Designing a minibinder against GTP cyclohydrolase 1

The target is GTP cyclohydrolase 1 from Janthinobacterium sp.: MKQPIHTDPAKPDDFSTEDWRRLLTHLGENADRQGLRETPQRVEKAWKHWTSGYDQDPAEILKVFEDGAEQYNELIVVRGIPVYSHCEHHLAPFFGTATIGYTPNGKIVGLSKLTRLVDCFAKRLQVQERLTIQIADTLMEHVQPLSVGVVIRCRHMCMESRGIRTPGEETVTSALLGEMRTNLGLRNEFLMLAREKD

The starting binder is an 82-residue minibinder: GDDFKEDALEYLDDIALSFELFAIFAIASGSYDLSEEDFEYYLSIFEEILKNFAANYDEDYTEIFEEFEKYMYDLYNEYFNK

Predicted starting complex, target first:
């Protein structure tokens, strides 16, 4: 009989710079030319960075809240949070901004924590719709606000036709939870703020 | 602020690494050329995003973006010019 799939408790082989080098050769390049000599190392570093969200725990990011904010219960809206992620279909970037709104119920999240929550999910292979929902659901679960709204506006580099230069083309996705879904006045206020520029 | 600078540099580093990889594969595959006009258009988008992000911190983004922009032009020239 053939050996088991795992011949020993060995870990799966690490993907390495040599595998990136082999890819360059497979694509028809000379991997030893000066312009590509450091490319395998740069690409390895880049993809480890862009997928670093898989190693992060959203609950740990949201564990600490702002002091002295337990009684604030008005809508908070944070705009202009950068989004940089990679489409799981083509491994091509999509980028833009996130707007997060929530009505606190005893806890307020710092701006940097919201940014890092977005990065946690964005630094994965993604679909914009899923990215949007993951942020909203995580906020609802760990901050337990009365309302959550997340709007993401991104441009996608994985265009089907070359040379397309259509300024302002964005894919817009939203996730609305809690009172943001049921209170029309609150929802309208949030969505109006999400459309405004600084 | 230290939080703004750290988060801004993370964002800009993502772009720079992504652009380098994209350029390498685009050139290797023979798929397309990137004009300087298109490159500058994308830089303007990234600048606007950083500007709005900096406003959340009441910070000035311009020095950080100028350093990033210089680096990005070096990459562009390396891969797409000449």
């Amino acid at each position: 009989m053939k050996q088991p799939i795992h011949t020993d408790p060995a870990k799966p082989d690490d993907f390495s710079t040599e595998d990136w080098r082999r890819l360059l050769t497979h694509l028809g390049e000379n991997a030893d030319r000066q312009g590509l000599r450091e490319t395998p190392q740069r690409v390895e570093k880049a993809w480890k960075h862009w997928t670093s969200g898989y190693d992060q725990d959203p609950a740990e990011i949201l564990k600490v809240f702002e002091d002295g904010a337990e009684q604030y219960n008005e809508l908070i809206v944070v705009r202009g949070i950068p989004v940089y992620s990679h489409c799981e279909h083509h491994l091509a970037p999509f980028f833009g901004t996130a707007t997060i709104g929530y009505t606190p119920n005893g806890k307020i999240v710092g701006l940097s924590k919201l940014t890092r929550l977005v990065d946690c999910f964005a630094k994965r292979l993604q679909v914009q719709e899923r990215l949007t929902i993951q942020i909203a659901d995580t906020l609802m679960e760990h901050v337990q606000p009365l309302s959550v709204g997340v709007v993401i506006r991104c441009r996608h580099m994985c265009m089907e036709s070359r040379g397309i230069r259509t300024p302002g083309e964005e894919t817009v996705t939203s996730a609305l939870l809690g009172e943001m879904r049921t209170n029309l006045g609150l929802r309208n206020e949030f969505l109006m703020l999400a459309r405004e520029k600084d | 602020g230290d939080d703004f600078k750290e988060d801004a540099l993370e964002y800009l580093d993502d772009i720079a690494l992504s652009f380098e990889l994209f350029a390498i594969f685009a050139i290797a595959s023979g798929s397309y050329d990137l004009s300087e006009e298109d490159f500058e258009y994308y830089l303007s988008i990234f600048e606007e995003i950083l500007k709005n992000f900096a406003a959340n911190y009441d910070e000035d983004y311009t020095e950080i973006f100028e350093e990033f922009e210089k680096y990005m032009y070096d990459l562009y020239n390396e891969y797409f010019n000449k």

All structures and mutation effects described here come from computational prediction, not measurement.

Variant 1. F25->Y, in the binder's first helix, leaves predicted binding unchanged from the starting design, which remains the parent (the best design so far). F25 only grazes target L27, and the tyrosine finds no consistent partner. Binder I45 also loses contact with target F95, at no apparent cost.

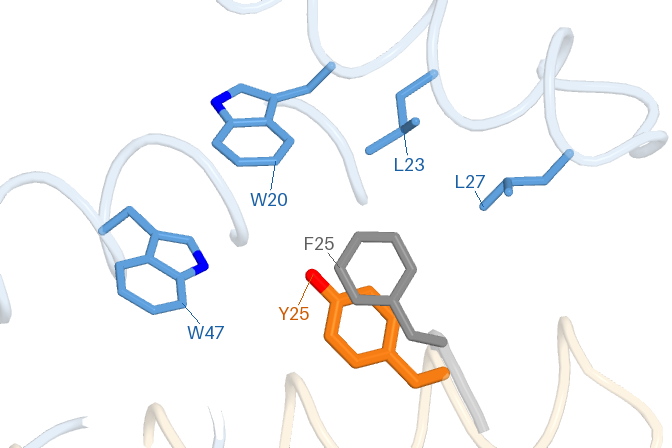
F25->Y near target W20, L23, L27 and W47, with the old side chain in gray, the new one in orange and target residues in blue. In every panel, a dashed line is a polar contact in that particular model; only those that persist from model to model count as bonds in the text.

Variant 2. I49->T and F53->V, both in the second helix, together rank worse and are dropped. Both smaller side chains still reach target P82, but position 49 loses target G96 and T97, and position 53 loses target T115. The salt bridges from binder D3 and E6 to target R116 also disappear, suggesting that thinner packing here unsettles the other helix.

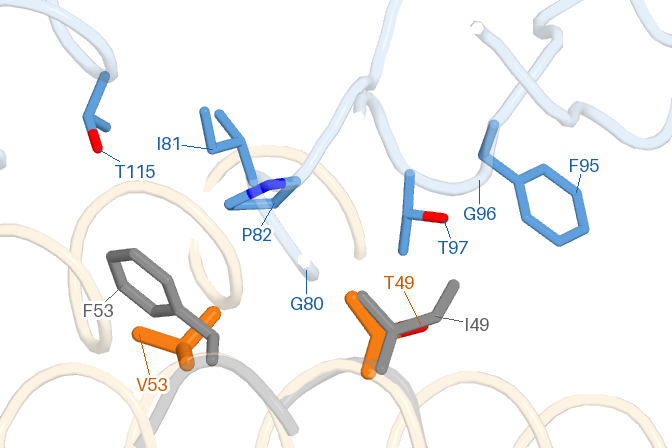
I49->T and F53->V with target P82, G96, T97 and T115.

Variant 3. F53->V alone is predicted to impair binding severely. The parent's ring lies against target P82 and T115, whereas with valine the binder cannot be placed reliably at all. F53 therefore looks like an anchor, and it stays. The contacts do not explain why valine does more harm alone than alongside I49->T.

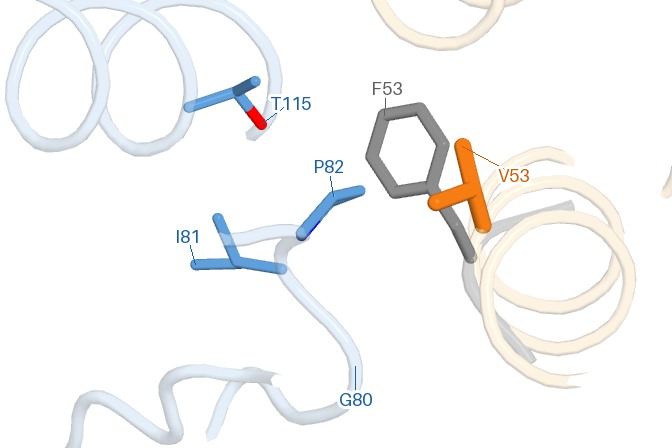
F53->V overlaid on the parent's pose, near target G80, I81, P82 and T115.

Variant 4. F25->I ranks about level with the parent and is not kept. Like tyrosine, isoleucine gives up the faint contact with target L27, and binder I45 again leaves target F95. Three side chains fare alike, so position 25 probably contributes little to the interface.

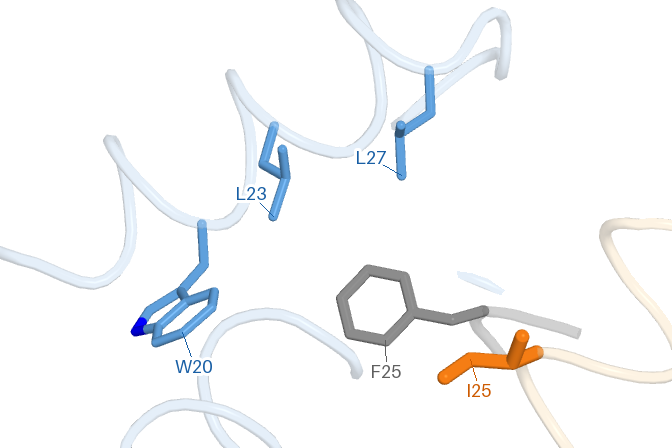
F25->I beside target W20, L23 and L27.

Variant 5. Y11->F, in the first helix, is predicted to improve binding and gives the new parent. Tyrosine rests against target P82; phenylalanine keeps that contact and adds target Y84, although binder I45 loses target F95. Removing the hydroxyl plausibly lets the ring settle into a nonpolar patch without the cost of burying a polar group.

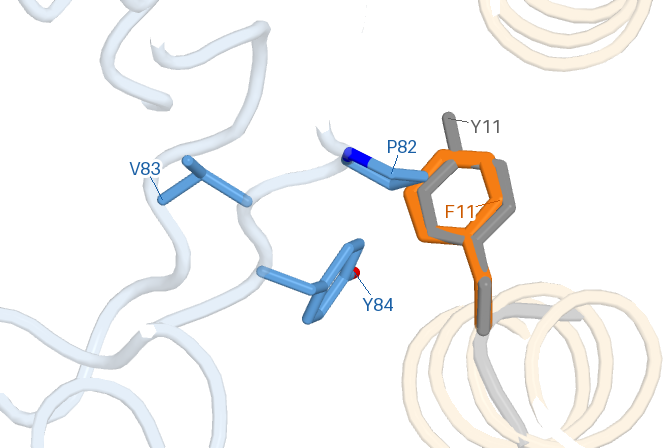
Y11->F with target P82, V83 and Y84.

Variant 6. A28->M, late in the first helix, is computed to be neutral, so alanine stays. Alanine brushes target L27 and E29, while the longer methionine reaches target L24 and L36. Binder Y42 gains target I164, and binder F25 loses target L27. Added hydrophobic contact does not automatically pay, perhaps because pinning down a flexible side chain has its own cost.

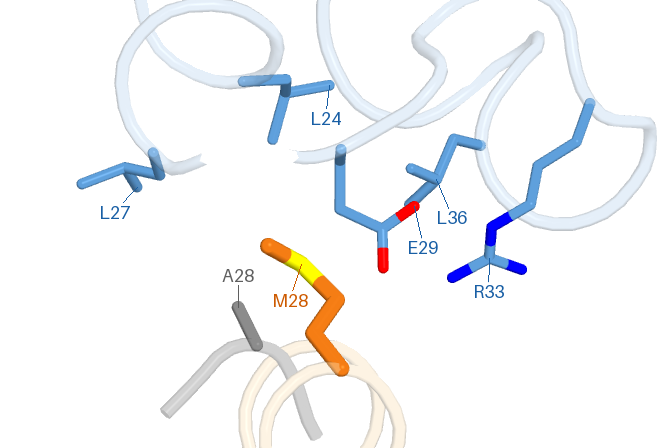
A28->M among target L24, L27, E29 and L36.

Variant 7. D38->G and I49->M, in the second helix, rank far worse, and neither is kept. Glycine removes the salt bridge to target R165. Methionine touches target F95 and G96, giving up isoleucine's contacts with target P82 and T97. Elsewhere, binder E10, F11 and N56 lose target H49, Y84 and L111, respectively. Glycine may loosen the helix and methionine may fit poorly, but this pair cannot separate the two effects.

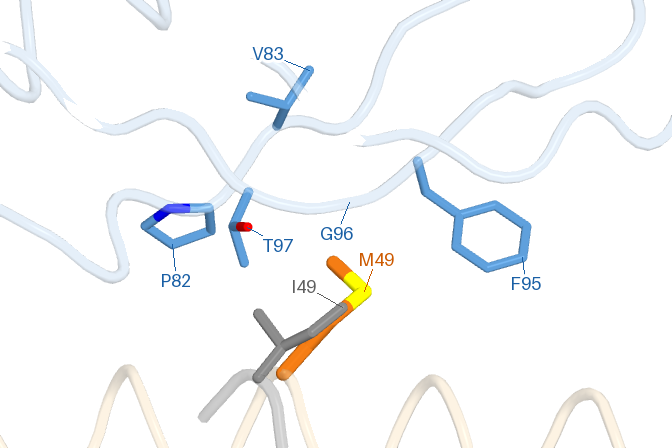
I49->M with target P82, F95, G96 and T97.

Variant 8. S18->G, midway along the first helix, is computed to be favorable and joins F11 in the parent. Serine sits against target W50 and Y84 and hydrogen-bonds to the latter, while glycine hardly reaches either. Losing contacts does not explain a gain. One possibility is that having no side chain leaves more room for the two bulky rings.

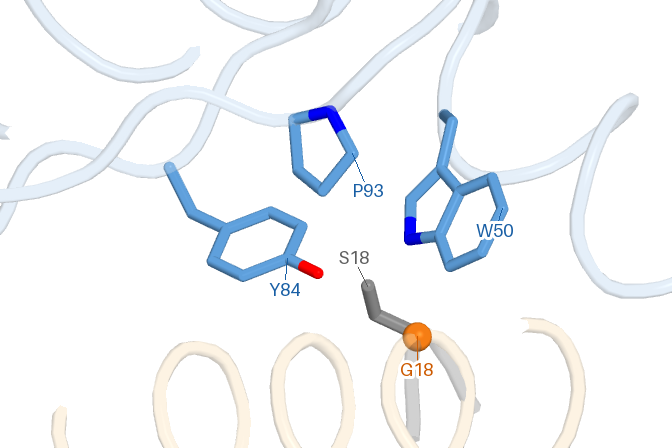
S18->G near target W50, Y84 and P93.

Variant 9. With N56->Y, in the second helix, predicted binding is sharply reduced, and the parent stands. Asparagine hydrogen-bonds to the backbone of target R79 and touches target L111. Tyrosine keeps L111 and adds target V78, but forfeits the hydrogen bond. Binder Y42 and F53 also lose target F95 and T115, respectively. A short amide seems to suit this exposed backbone better than a large ring.

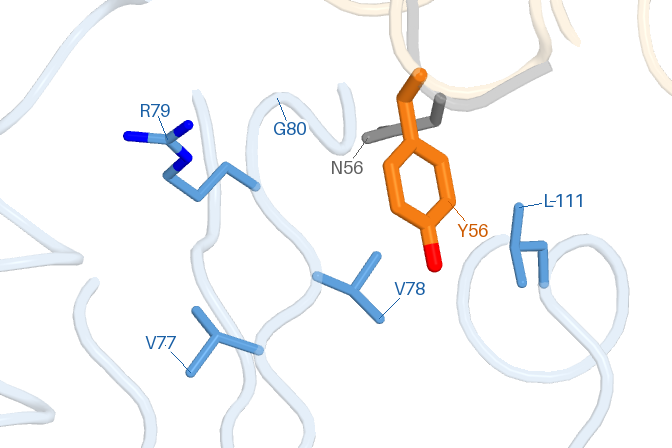
N56->Y with target V78, R79 and L111.

Variant 10. D38->N leaves predicted binding essentially unchanged and is not adopted. The salt bridge to target R165 fades to a glancing contact, so the charge appears dispensable. The large loss in variant 7 thus more likely stems from the glycine itself, the methionine, or both.

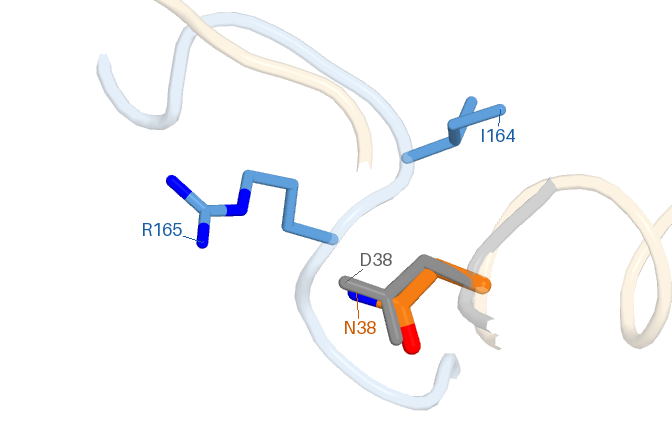
D38->N beside target I164 and R165.

Variant 11. F11->D is computed to be strongly unfavorable and is discarded. Phenylalanine covers target P82 and Y84, but the aspartate variant has no dependable bound arrangement from which to read contacts. A small charged group probably cannot replace a ring on this nonpolar surface, consistent with the preference for phenylalanine over tyrosine.

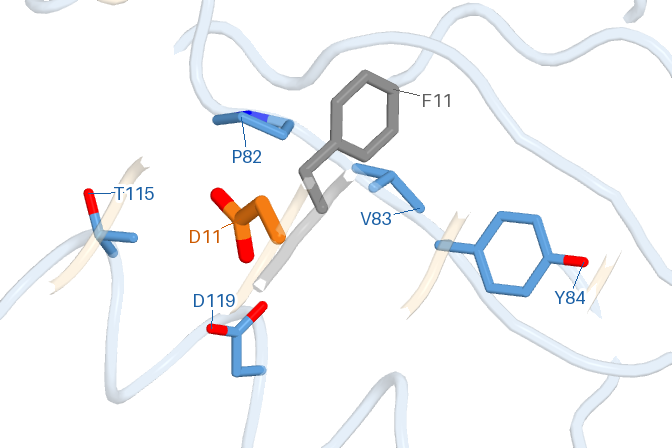
F11->D near target P82, Y84, T115 and D119.

Variant 12. I15->V in the first helix and L50->I in the second together rank better, and both pass into the parent. Valine retains isoleucine's contact with target Y84, while position 50 has no stable target contact before or after. Binder F11 now also reaches target V83. A subtle repacking may seat that ring more snugly, though neither mutation can be credited alone.

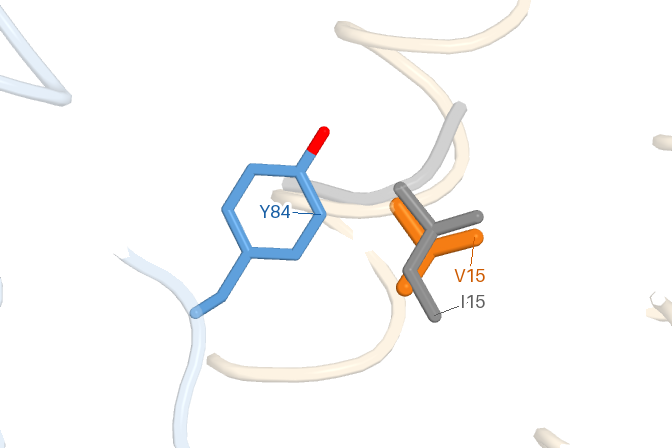
I15->V beside target Y84.

Variant 13. D14->P, in the first helix, is predicted to impair binding, so aspartate stays. D14 hydrogen-bonds to target H49 and W50, touches target Y84 and forms a salt bridge with target K123. Proline lies against the three rings and has a backbone hydrogen bond to W50, but loses the polar side-chain interactions. Binder E6 and E10 also lose their links to target R116 and H49, respectively. Both the missing carboxylate and proline's tendency to distort helices may contribute.

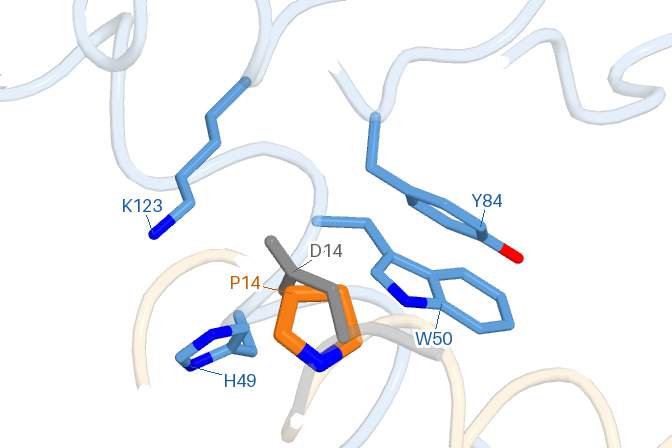
D14->P among target H49, W50, Y84 and K123.

Variant 14. L17->Q, in the first helix, ranks about the same as the parent, which keeps leucine. Both side chains rest on target A46 and W50. Glutamine's methylene groups presumably supply enough of the same packing despite its polar tip.

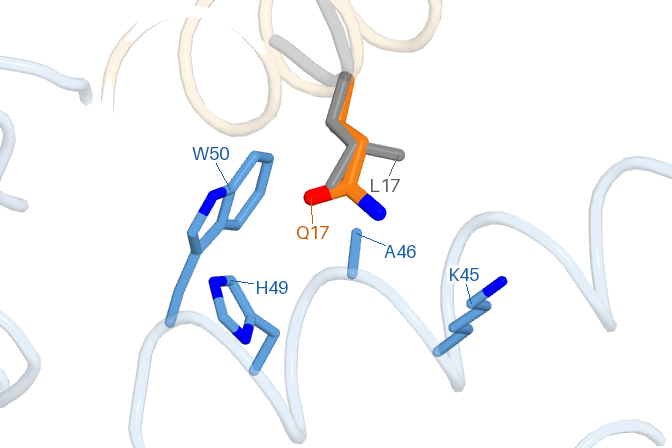
L17->Q with target K45, A46, H49 and W50.

Variant 15. F53->L reduces predicted binding and is set aside. Leucine holds target P82 but loses target T115. Binder D3 and E6 lose their salt bridges to target R116, and binder D7 its hydrogen bond to target S112. Together with the valine variants, this suggests that hydrophobicity is not enough and that the ring's reach and shape matter.

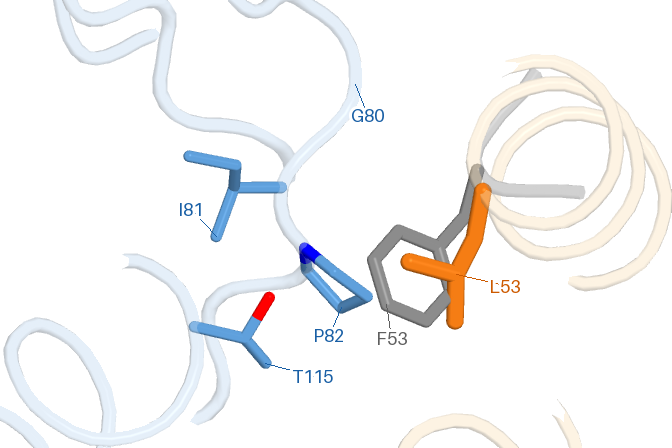
F53->L near target G80, I81, P82 and T115.

Variant 16. Y32->R, in a binder loop, and N56->K are jointly computed to be unfavorable and are not retained. Y32 only skims target S161, and arginine finds no lasting contact. Lysine loses asparagine's hydrogen bond to the target R79 backbone and its contact with target L111, and instead lies against the positively charged R79. Repulsion and the lost bond are plausible causes, but the loop mutation may contribute too.

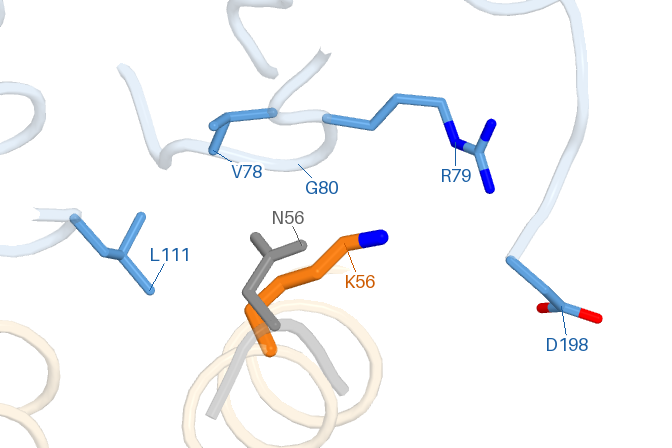
N56->K with target V78, R79, G80 and L111.

Variant 17. E10->S, in the first helix, makes no appreciable difference to predicted binding, and the parent keeps glutamate. E10 hydrogen-bonds to target H49 and forms a salt bridge with target K123, whereas serine only brushes these residues and target D119. The loss may be tolerated because binder D14 also engages H49 and K123.

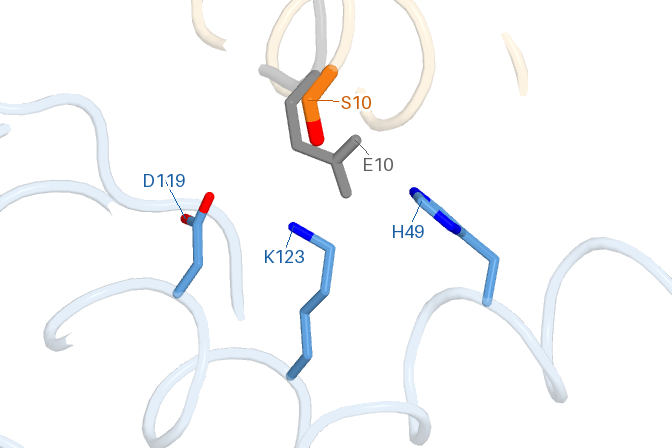
E10->S near target H49, D119 and K123.

The best design overall is variant 12, which carries Y11->F, I15->V, S18->G and L50->I. It ranks far better than the starting design, and its interface is predicted with confidence.

Its sequence is: GDDFKEDALEFLDDVALGFELFAIFAIASGSYDLSEEDFEYYLSIFEEIIKNFAANYDEDYTEIFEEFEKYMYDLYNEYFNK

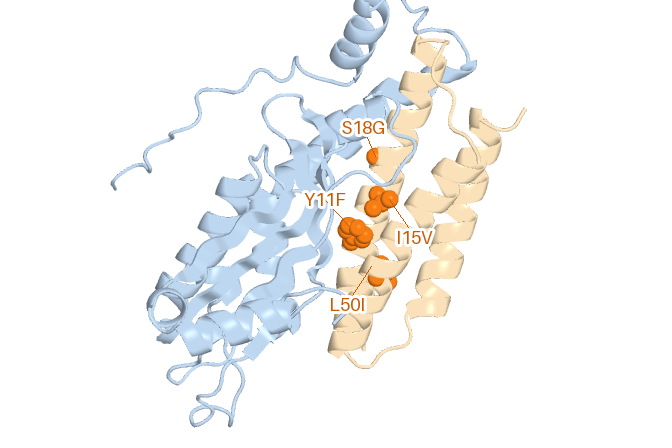
The final complex, with the target in pale blue, the binder in pale orange and side chains that differ from the start as orange spheres.

Against this target, the predictions favor closely fitted nonpolar packing around target P82 to Y84. Binder positions 11 and 53 both do best with phenylalanine among the residues tried. Isoleucine at 49 covers target P82, G96 and T97, although it is only ever changed alongside another mutation. Near target W50 and Y84, less bulk appears helpful: glycine is favored at binder position 18, as is valine at 15 when paired with isoleucine at 50.

Around this core, the predictions favor aspartate at binder position 14, facing target H49, W50 and K123, and asparagine at 56, facing the backbone of target R79. Binder positions 10, 17, 25, 28 and 38 tolerate the substitutions tried without benefiting, so a salt bridge or an extra contact need not be important. The changes to avoid, by these predictions, are aspartate at 11, a smaller aliphatic side chain at 53, proline at 14, and a bulky ring or, less certainly, a positive charge at 56.